# Mutating an antibody Fv against a polymerase beta nucleotidyltransferase domain

The target is a polymerase beta nucleotidyltransferase domain-containing protein from the Bacteroidota/Chlorobiota group.

Target sequence: MILSDTEKENIIRVISRKIDGRLKIFIYGSRIRNIASKESDIDILILSEKTISNEAIRKIKIELSESLGGTKIDIVQSTFDSKSPFVQLIEDDAVLIWERT

Starting Fv, numbered sequentially along each chain: VH: EVKLVESGGGLVKPGGSLKLSCAASGFTFDDYIMSWVRQTPEKRLEWVVSIGGFGRKLYLDSVKGRFTVSRDNARNILYLQMTSLRSEDTAMYFCARNNDEYRLNGILMGVWGAGTSVTVSS VL: DVLMTQTPLSLPVSLGDQASISCRSSQTVVDPSGYTYLDWFLQKPGQSPKLLIYKVSNRFSGVPDRFSGSGSGTDFTLKISRVEAEDLGVYYCFQSQHRPLTFGGGTKLEIK

A model of the two together, with the target as the first chain:
Amino acid sequence: MILSDTEKENIIRVISRKIDGRLKIFIYGSRIRNIASKESDIDILILSEKTISNEAIRKIKIELSESLGGTKIDIVQSTFDSKSPFVQLIEDDAVLIWERT
Amino acid sequence: EVKLVESGGGLVKPGGSLKLSCAASGFTFDDYIMSWVRQTPEKRLEWVVSIGGFGRKLYLDSVKGRFTVSRDNARNILYLQMTSLRSEDTAMYFCARNNDEYRLNGILMGVWGAGTSVTVSS
Amino acid sequence: DVLMTQTPLSLPVSLGDQASISCRSSQTVVDPSGYTYLDWFLQKPGQSPKLLIYKVSNRFSGVPDRFSGSGSGTDFTLKISRVEAEDLGVYYCFQSQHRPLTFGGGTKLEIK
């Protein structure tokens, strides 16, 4: 996975402090396939207890992009009890970086 | 060159079985969501099934229990085992590869084969 | 199931005309992150479908800029600013936010 420990810690901190309850944070896409560069998008999957509002997602993306040097952040979300088709198909390929029960 | 070639279609009677194959080349097959999509004689497109790189599967409900998707990542072949075929399953069956998920996010069928024809008739 | 309703079913045009095709979904196809999983395909005569537009308005690789997509929520539009002969065929909208994944019924773009 092409992501530093500092970058992972920033991702975890920004997301986890804005979302209550059960939470899983994954990285997927080019960063887990070793074909990415520092300029590549960071693709994040969030599984949460309740749907995260668009406003909260927007704020998370802005804060992460700023703390990660302007890198584009893409976030796909589902809840544990209602996963989208895309999430259902890729979840096993994604790399879990942090979770909270 | 990315290429998908379907085979195994044919004429069968209701209740019969067929196994479709999709031979893939020109890309790292293991990394991609693959799908089967069919086109009815009325030209309606209908998603049938998708399969992830690790073998997670999503089926159209009307084919669940009758159709089984599988992939042989060592040989770069996608399969569709069809059983208990009905006249409603008559269609051209296309194999489709998802686009590069890390750039486009989502189920985006960007590469298609030419299809193989299945006719279910008495 | 999410029903994808396209209008018109047939769209006769002269070459050089502007064309506009509508797609309406029976439910929102926007995920909570704001991504809209609405795509457009073109199937030319005798060919398999080809991706034109993804996530409402993004042109797929190699698609001319005379194609544009727009819309939000449940209402989406594909526009062709100047129809060329290579644009003729059947256009399908498609959603992948909800299982089953569903296509519209198609709009045939044809010469008057």

All structures here are computed rather than measured, as is every call on whether a mutation strengthens, weakens or preserves binding.

## CDR-L1 beside target D74

The first step is light Y35N/Y37L, which I'd flag as probably looser in the model than the current lead, the starting Fv. Light Y35 rests against target D74 and hydrogen bonds to it, while light Y37 grazes target V76. Neither replacement keeps a steady contact, the pose shifts, and heavy E101 loses its salt bridge to target R33. The shorter side chains plausibly lack the reach, though the two mutations can't be judged separately.

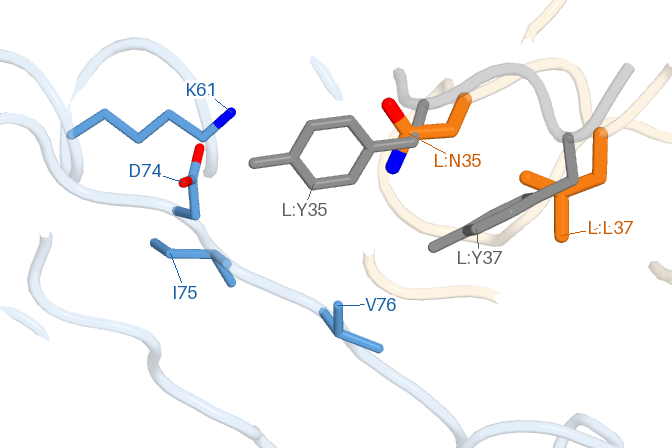
Light Y35N/Y37L near target D74 and V76, with old side chains in gray, new ones in orange and target residues in blue. In every panel, a dashed line is a polar contact in that particular model; the text goes by what most predictions agree on, which may be fewer bonds.

## The heavy chain along target P85 to D93

Against the target, heavy R56K/G106W is predicted to perform far worse than the current lead. In CDR-H2, heavy R56 lies against target D92 and forms a salt bridge with it, whereas lysine touches target L89 instead. Tryptophan at heavy 106, in CDR-H3, only skims target F86, as the glycine does. Heavy S50 and I107 also lose contact with target L89 and F86 respectively, so the added bulk brings no evident return.

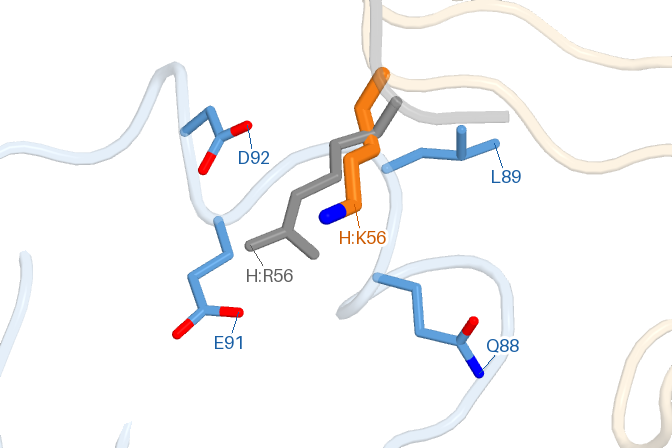
Heavy R56K beside target Q88, L89, E91 and D92.

Heavy R56K/L58F seems to have lower predicted affinity than the current lead. This time lysine keeps the bridge to target D92, and phenylalanine covers target P85, Q88 and L89 just as leucine does. The pose moves, however: heavy F54 trades target D92 for R33, and the heavy E101 bridge to target R33 breaks. Keeping the local charge pair is apparently not enough.

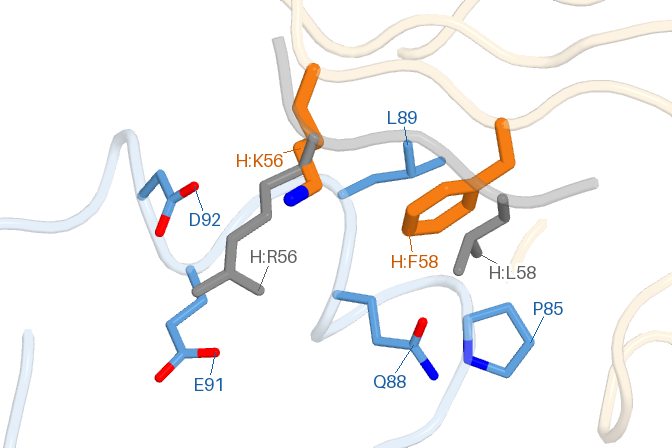
Heavy R56K/L58F with target P85, Q88, L89, E91 and D92.

Heavy R56Y gets flagged as probably far looser than the current lead in the prediction. Tyrosine still touches target D92 and hydrogen bonds to it, but the salt bridge is gone, as is the one from heavy E101 to target R33. A neutral donor looks like a poor substitute for arginine on this acidic patch.

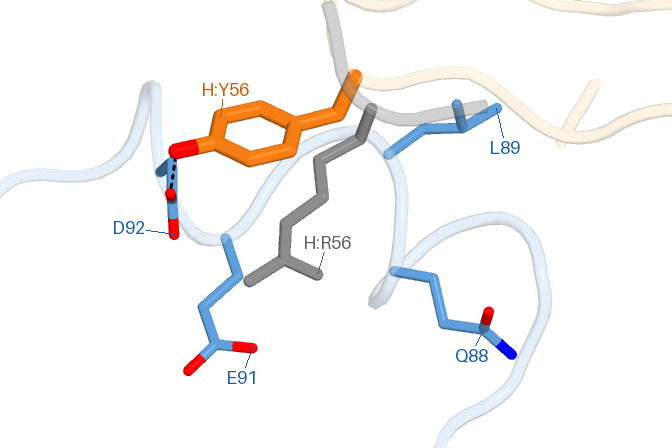
Heavy R56Y beside target L89, E91 and D92.

Heavy I107D with light D31Q performs far worse than the current lead in the model. Heavy I107 sits on the hydrophobic patch of target P85, F86 and L89, while light D31 has no steady partner. The variant can't be placed reliably, so there are no new contacts to read. Burying a carboxylate on that patch is my main suspect, but neither mutation is tested alone.

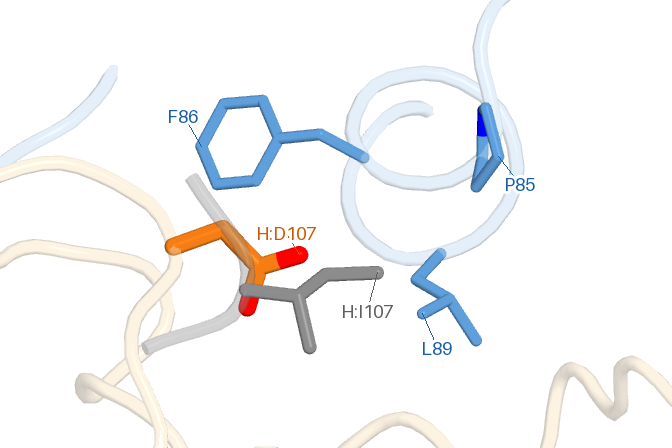
Heavy I107D with target P85, F86 and L89.

The computed affinity of heavy G52N appears far lower than the current lead's. This CDR-H2 glycine just brushes target L89, whereas asparagine hydrogen bonds to that residue's backbone and to target D93. But the pose shifts, pulling heavy I33 off target I90, heavy S50 off target L89 and heavy F54 off target D92. Making room for a side chain probably costs more than the new bonds repay.

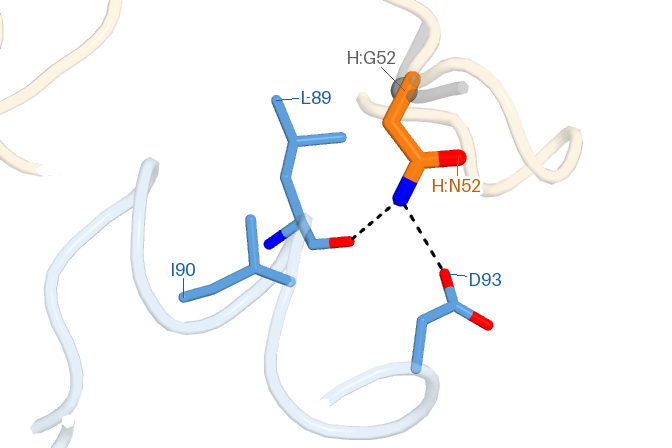
Heavy G52N near target L89, I90 and D93, with the old binder laid onto the new pose.

## CDR-L1 and CDR-L3

Light P32I is probably indistinguishable from the current lead in predicted binding. Isoleucine keeps the proline's contacts with target T51 and Q77 and adds target S78, while heavy N105 picks up target V76 and F86. The extra contact makes no clear difference, so the proline stays.

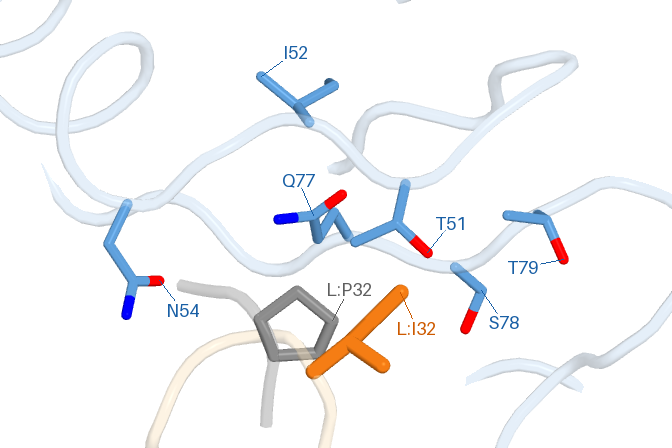
Light P32I beside target T51, Q77 and S78.

Light Q97V is predicted to outperform the current lead, and it is carried forward. The CDR-L3 glutamine grazes target S84 and P85, and valine grazes only the latter, so local contacts don't explain the result. Elsewhere, heavy R56 gains a salt bridge to target E91 and heavy N105 reaches target D74 and V76, while light P32 leaves target T51. The benefit may come indirectly, from how the loops settle.

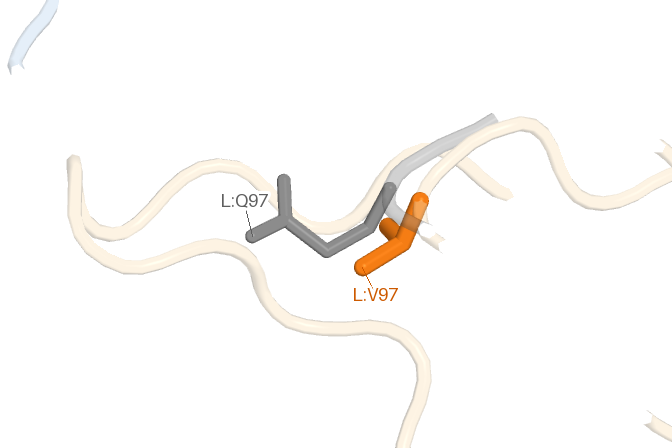
Light Q97V, with no target residue close enough to be drawn.

## Heavy-chain contacts with target D92 and R33

Heavy R56K, now by itself, seems lower in predicted affinity than the current lead. Here arginine bridges both target E91 and D92, hydrogen bonds to the target Q88 backbone and touches target L89. Lysine keeps only the L89 contact. Together with the tyrosine result, this suggests the site prefers arginine's long reach and broad, charged guanidinium group.

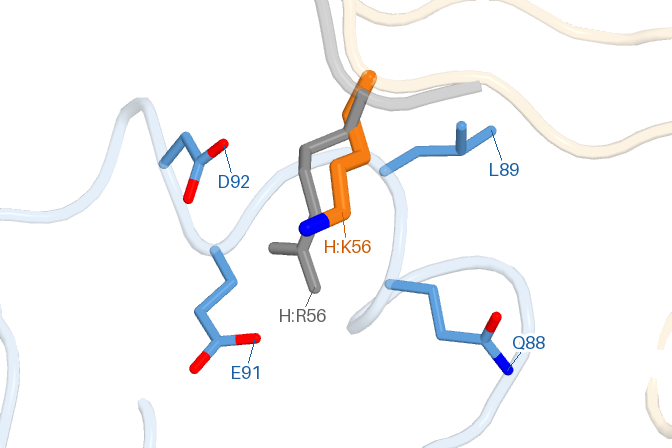
Heavy R56K with target Q88, L89, E91 and D92.

I'd flag heavy D31N, in CDR-H1, as probably looser than the current lead in the model. Asparagine still lies against target R33 and keeps the backbone hydrogen bond, but it can't form the aspartate's salt bridge. Heavy N105 also loses target D74 and F86. The likely problem is giving up a charge pair with nothing to replace it.

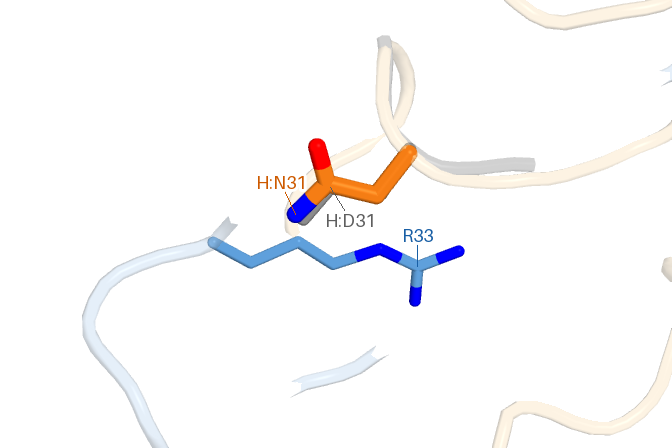
Heavy D31N beside target R33.

## CDR-L1 against the target strand at V76 and Q77

Against the target, light S33Q is expected to perform far worse than the current lead. The serine touches target V76 and hydrogen bonds to the target Q77 backbone. Glutamine loses both interactions, instead lying against target I57 and Q77, with its backbone bonding to target N54. Heavy Y102 also comes off target S30 and R33, so the longer side chain may upset the fit well beyond its own loop.

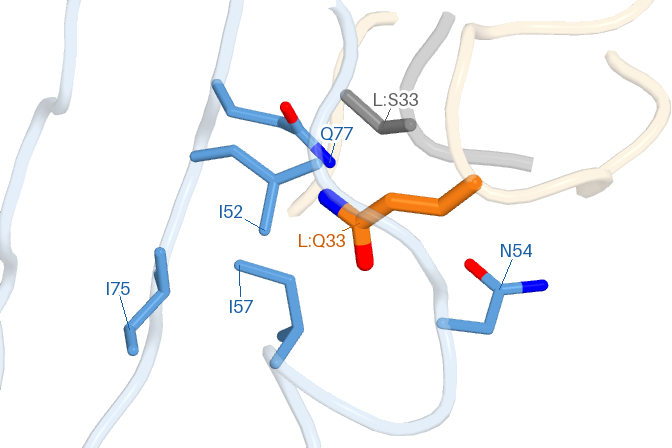
Light S33Q near target N54, I57 and Q77, with the old binder laid onto the new pose.

Light S33N/R99L appears to have lower computed affinity than the current lead. Asparagine makes only glancing contact around the strand and loses the bond to target Q77. In CDR-L3, leucine settles on target P85, which the arginine merely skims, but heavy R56 loses its bridge to target E91. The serine's missing bond is a plausible cause, though the mutations aren't separated.

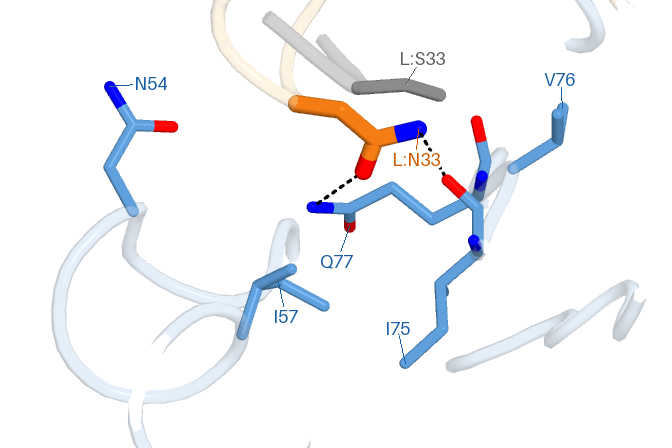
Light S33N with target N54, I75, V76 and Q77.

Light S33T/S96G is flagged as probably far looser than the current lead in the prediction. Threonine retains a hydroxyl, yet it touches target I57 and misses the Q77 backbone. Light 96 only brushes target P85 either way, although glycine could loosen CDR-L3. Every replacement of light S33 loses the same hydrogen bond, which suggests that the serine's small size matters along with its hydroxyl.

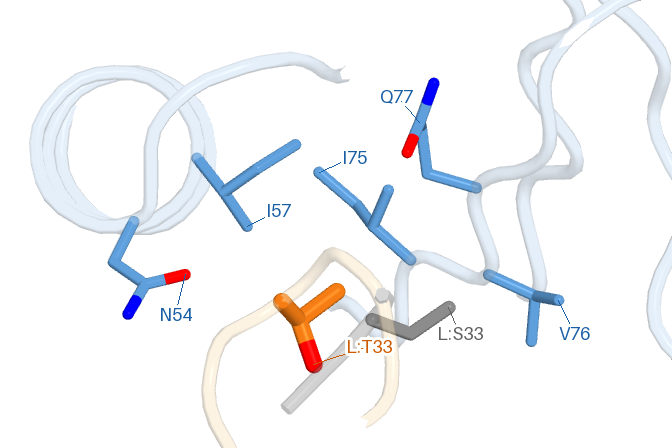
Light S33T with target I57, V76 and Q77.

## CDR-H1 and CDR-H2 at target R33 and D93

Heavy D31Y/F54M is predicted to perform better than the current lead, and both mutations are kept. Tyrosine gives up the salt bridge to target R33 but keeps the side-chain contact and backbone hydrogen bond. Methionine, like phenylalanine, lies against target D92 and D93 and bonds to the latter through its backbone.

No new contact explains the gain, and neither mutation can take the credit alone. An aromatic ring may suit arginine in a way asparagine cannot, or flexible methionine may fit better. Either way, the heavy D31 bridge is dispensable in this combination.

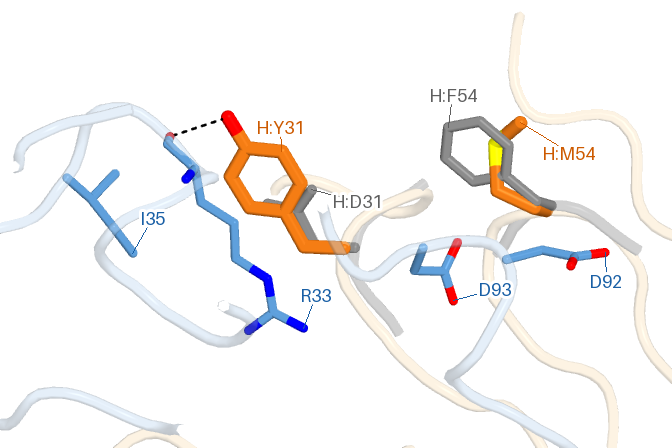
Heavy D31Y/F54M with target R33, I35, D92 and D93.

## CDR-L1 at target Q77

Light P32A seems to match the current lead in predicted affinity, so the proline is retained. Both residues touch target Q77 and hydrogen bond to it through their backbone. Since isoleucine is also tolerated, the side chain here probably matters little.

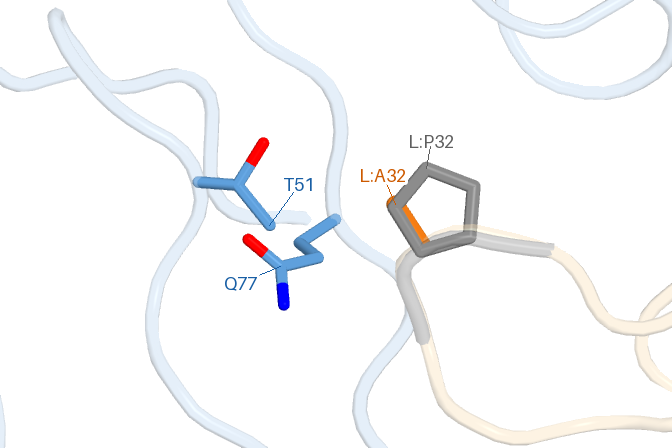
Light P32A beside target T51 and Q77.

## What the target wants

The best design overall carries heavy D31Y/F54M and light Q97V. It is predicted to bind far better than the starting Fv, with a confidently modelled interface.

Final Fv: VH: EVKLVESGGGLVKPGGSLKLSCAASGFTFDYYIMSWVRQTPEKRLEWVVSIGGMGRKLYLDSVKGRFTVSRDNARNILYLQMTSLRSEDTAMYFCARNNDEYRLNGILMGVWGAGTSVTVSS VL: DVLMTQTPLSLPVSLGDQASISCRSSQTVVDPSGYTYLDWFLQKPGQSPKLLIYKVSNRFSGVPDRFSGSGSGTDFTLKISRVEAEDLGVYYCFQSVHRPLTFGGGTKLEIK

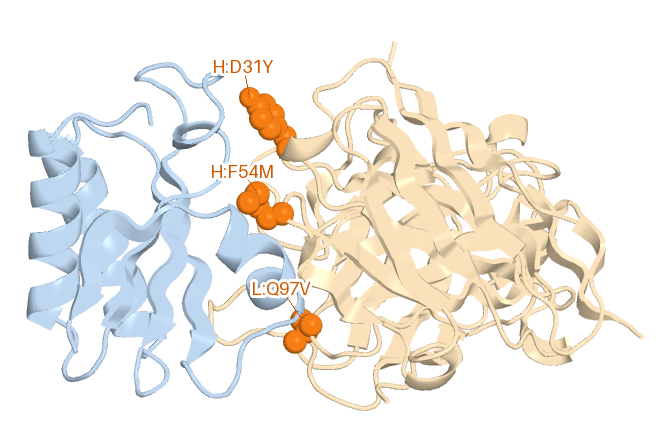
The whole final complex, with the target in pale blue, the binder in pale orange and side chains that differ from the start as orange spheres.

The predictions favor hydrophobic cover over target P85, F86, L89 and I90, supplied by heavy I33, L58 and I107 and light L101. Next to that patch, they favor arginine at heavy 56 for target E91 and D92, and glycine at heavy 52. Heavy Y31 and M54 work as a pair, meeting target R33 and D92/D93 respectively, while heavy D100 supplies a salt bridge to target R33.

On the light chain, the models prefer a small serine at 33 for the target Q77 backbone and valine at 97. Tyrosine at light 35, which hydrogen bonds to target K61 and D74, looks worth keeping, while light 32 is permissive.

The mutations to avoid, on these predictions, are lysine or tyrosine at heavy 56, asparagine at heavy 31 or 52, larger residues at light 33 and, more tentatively, a charge at heavy 107.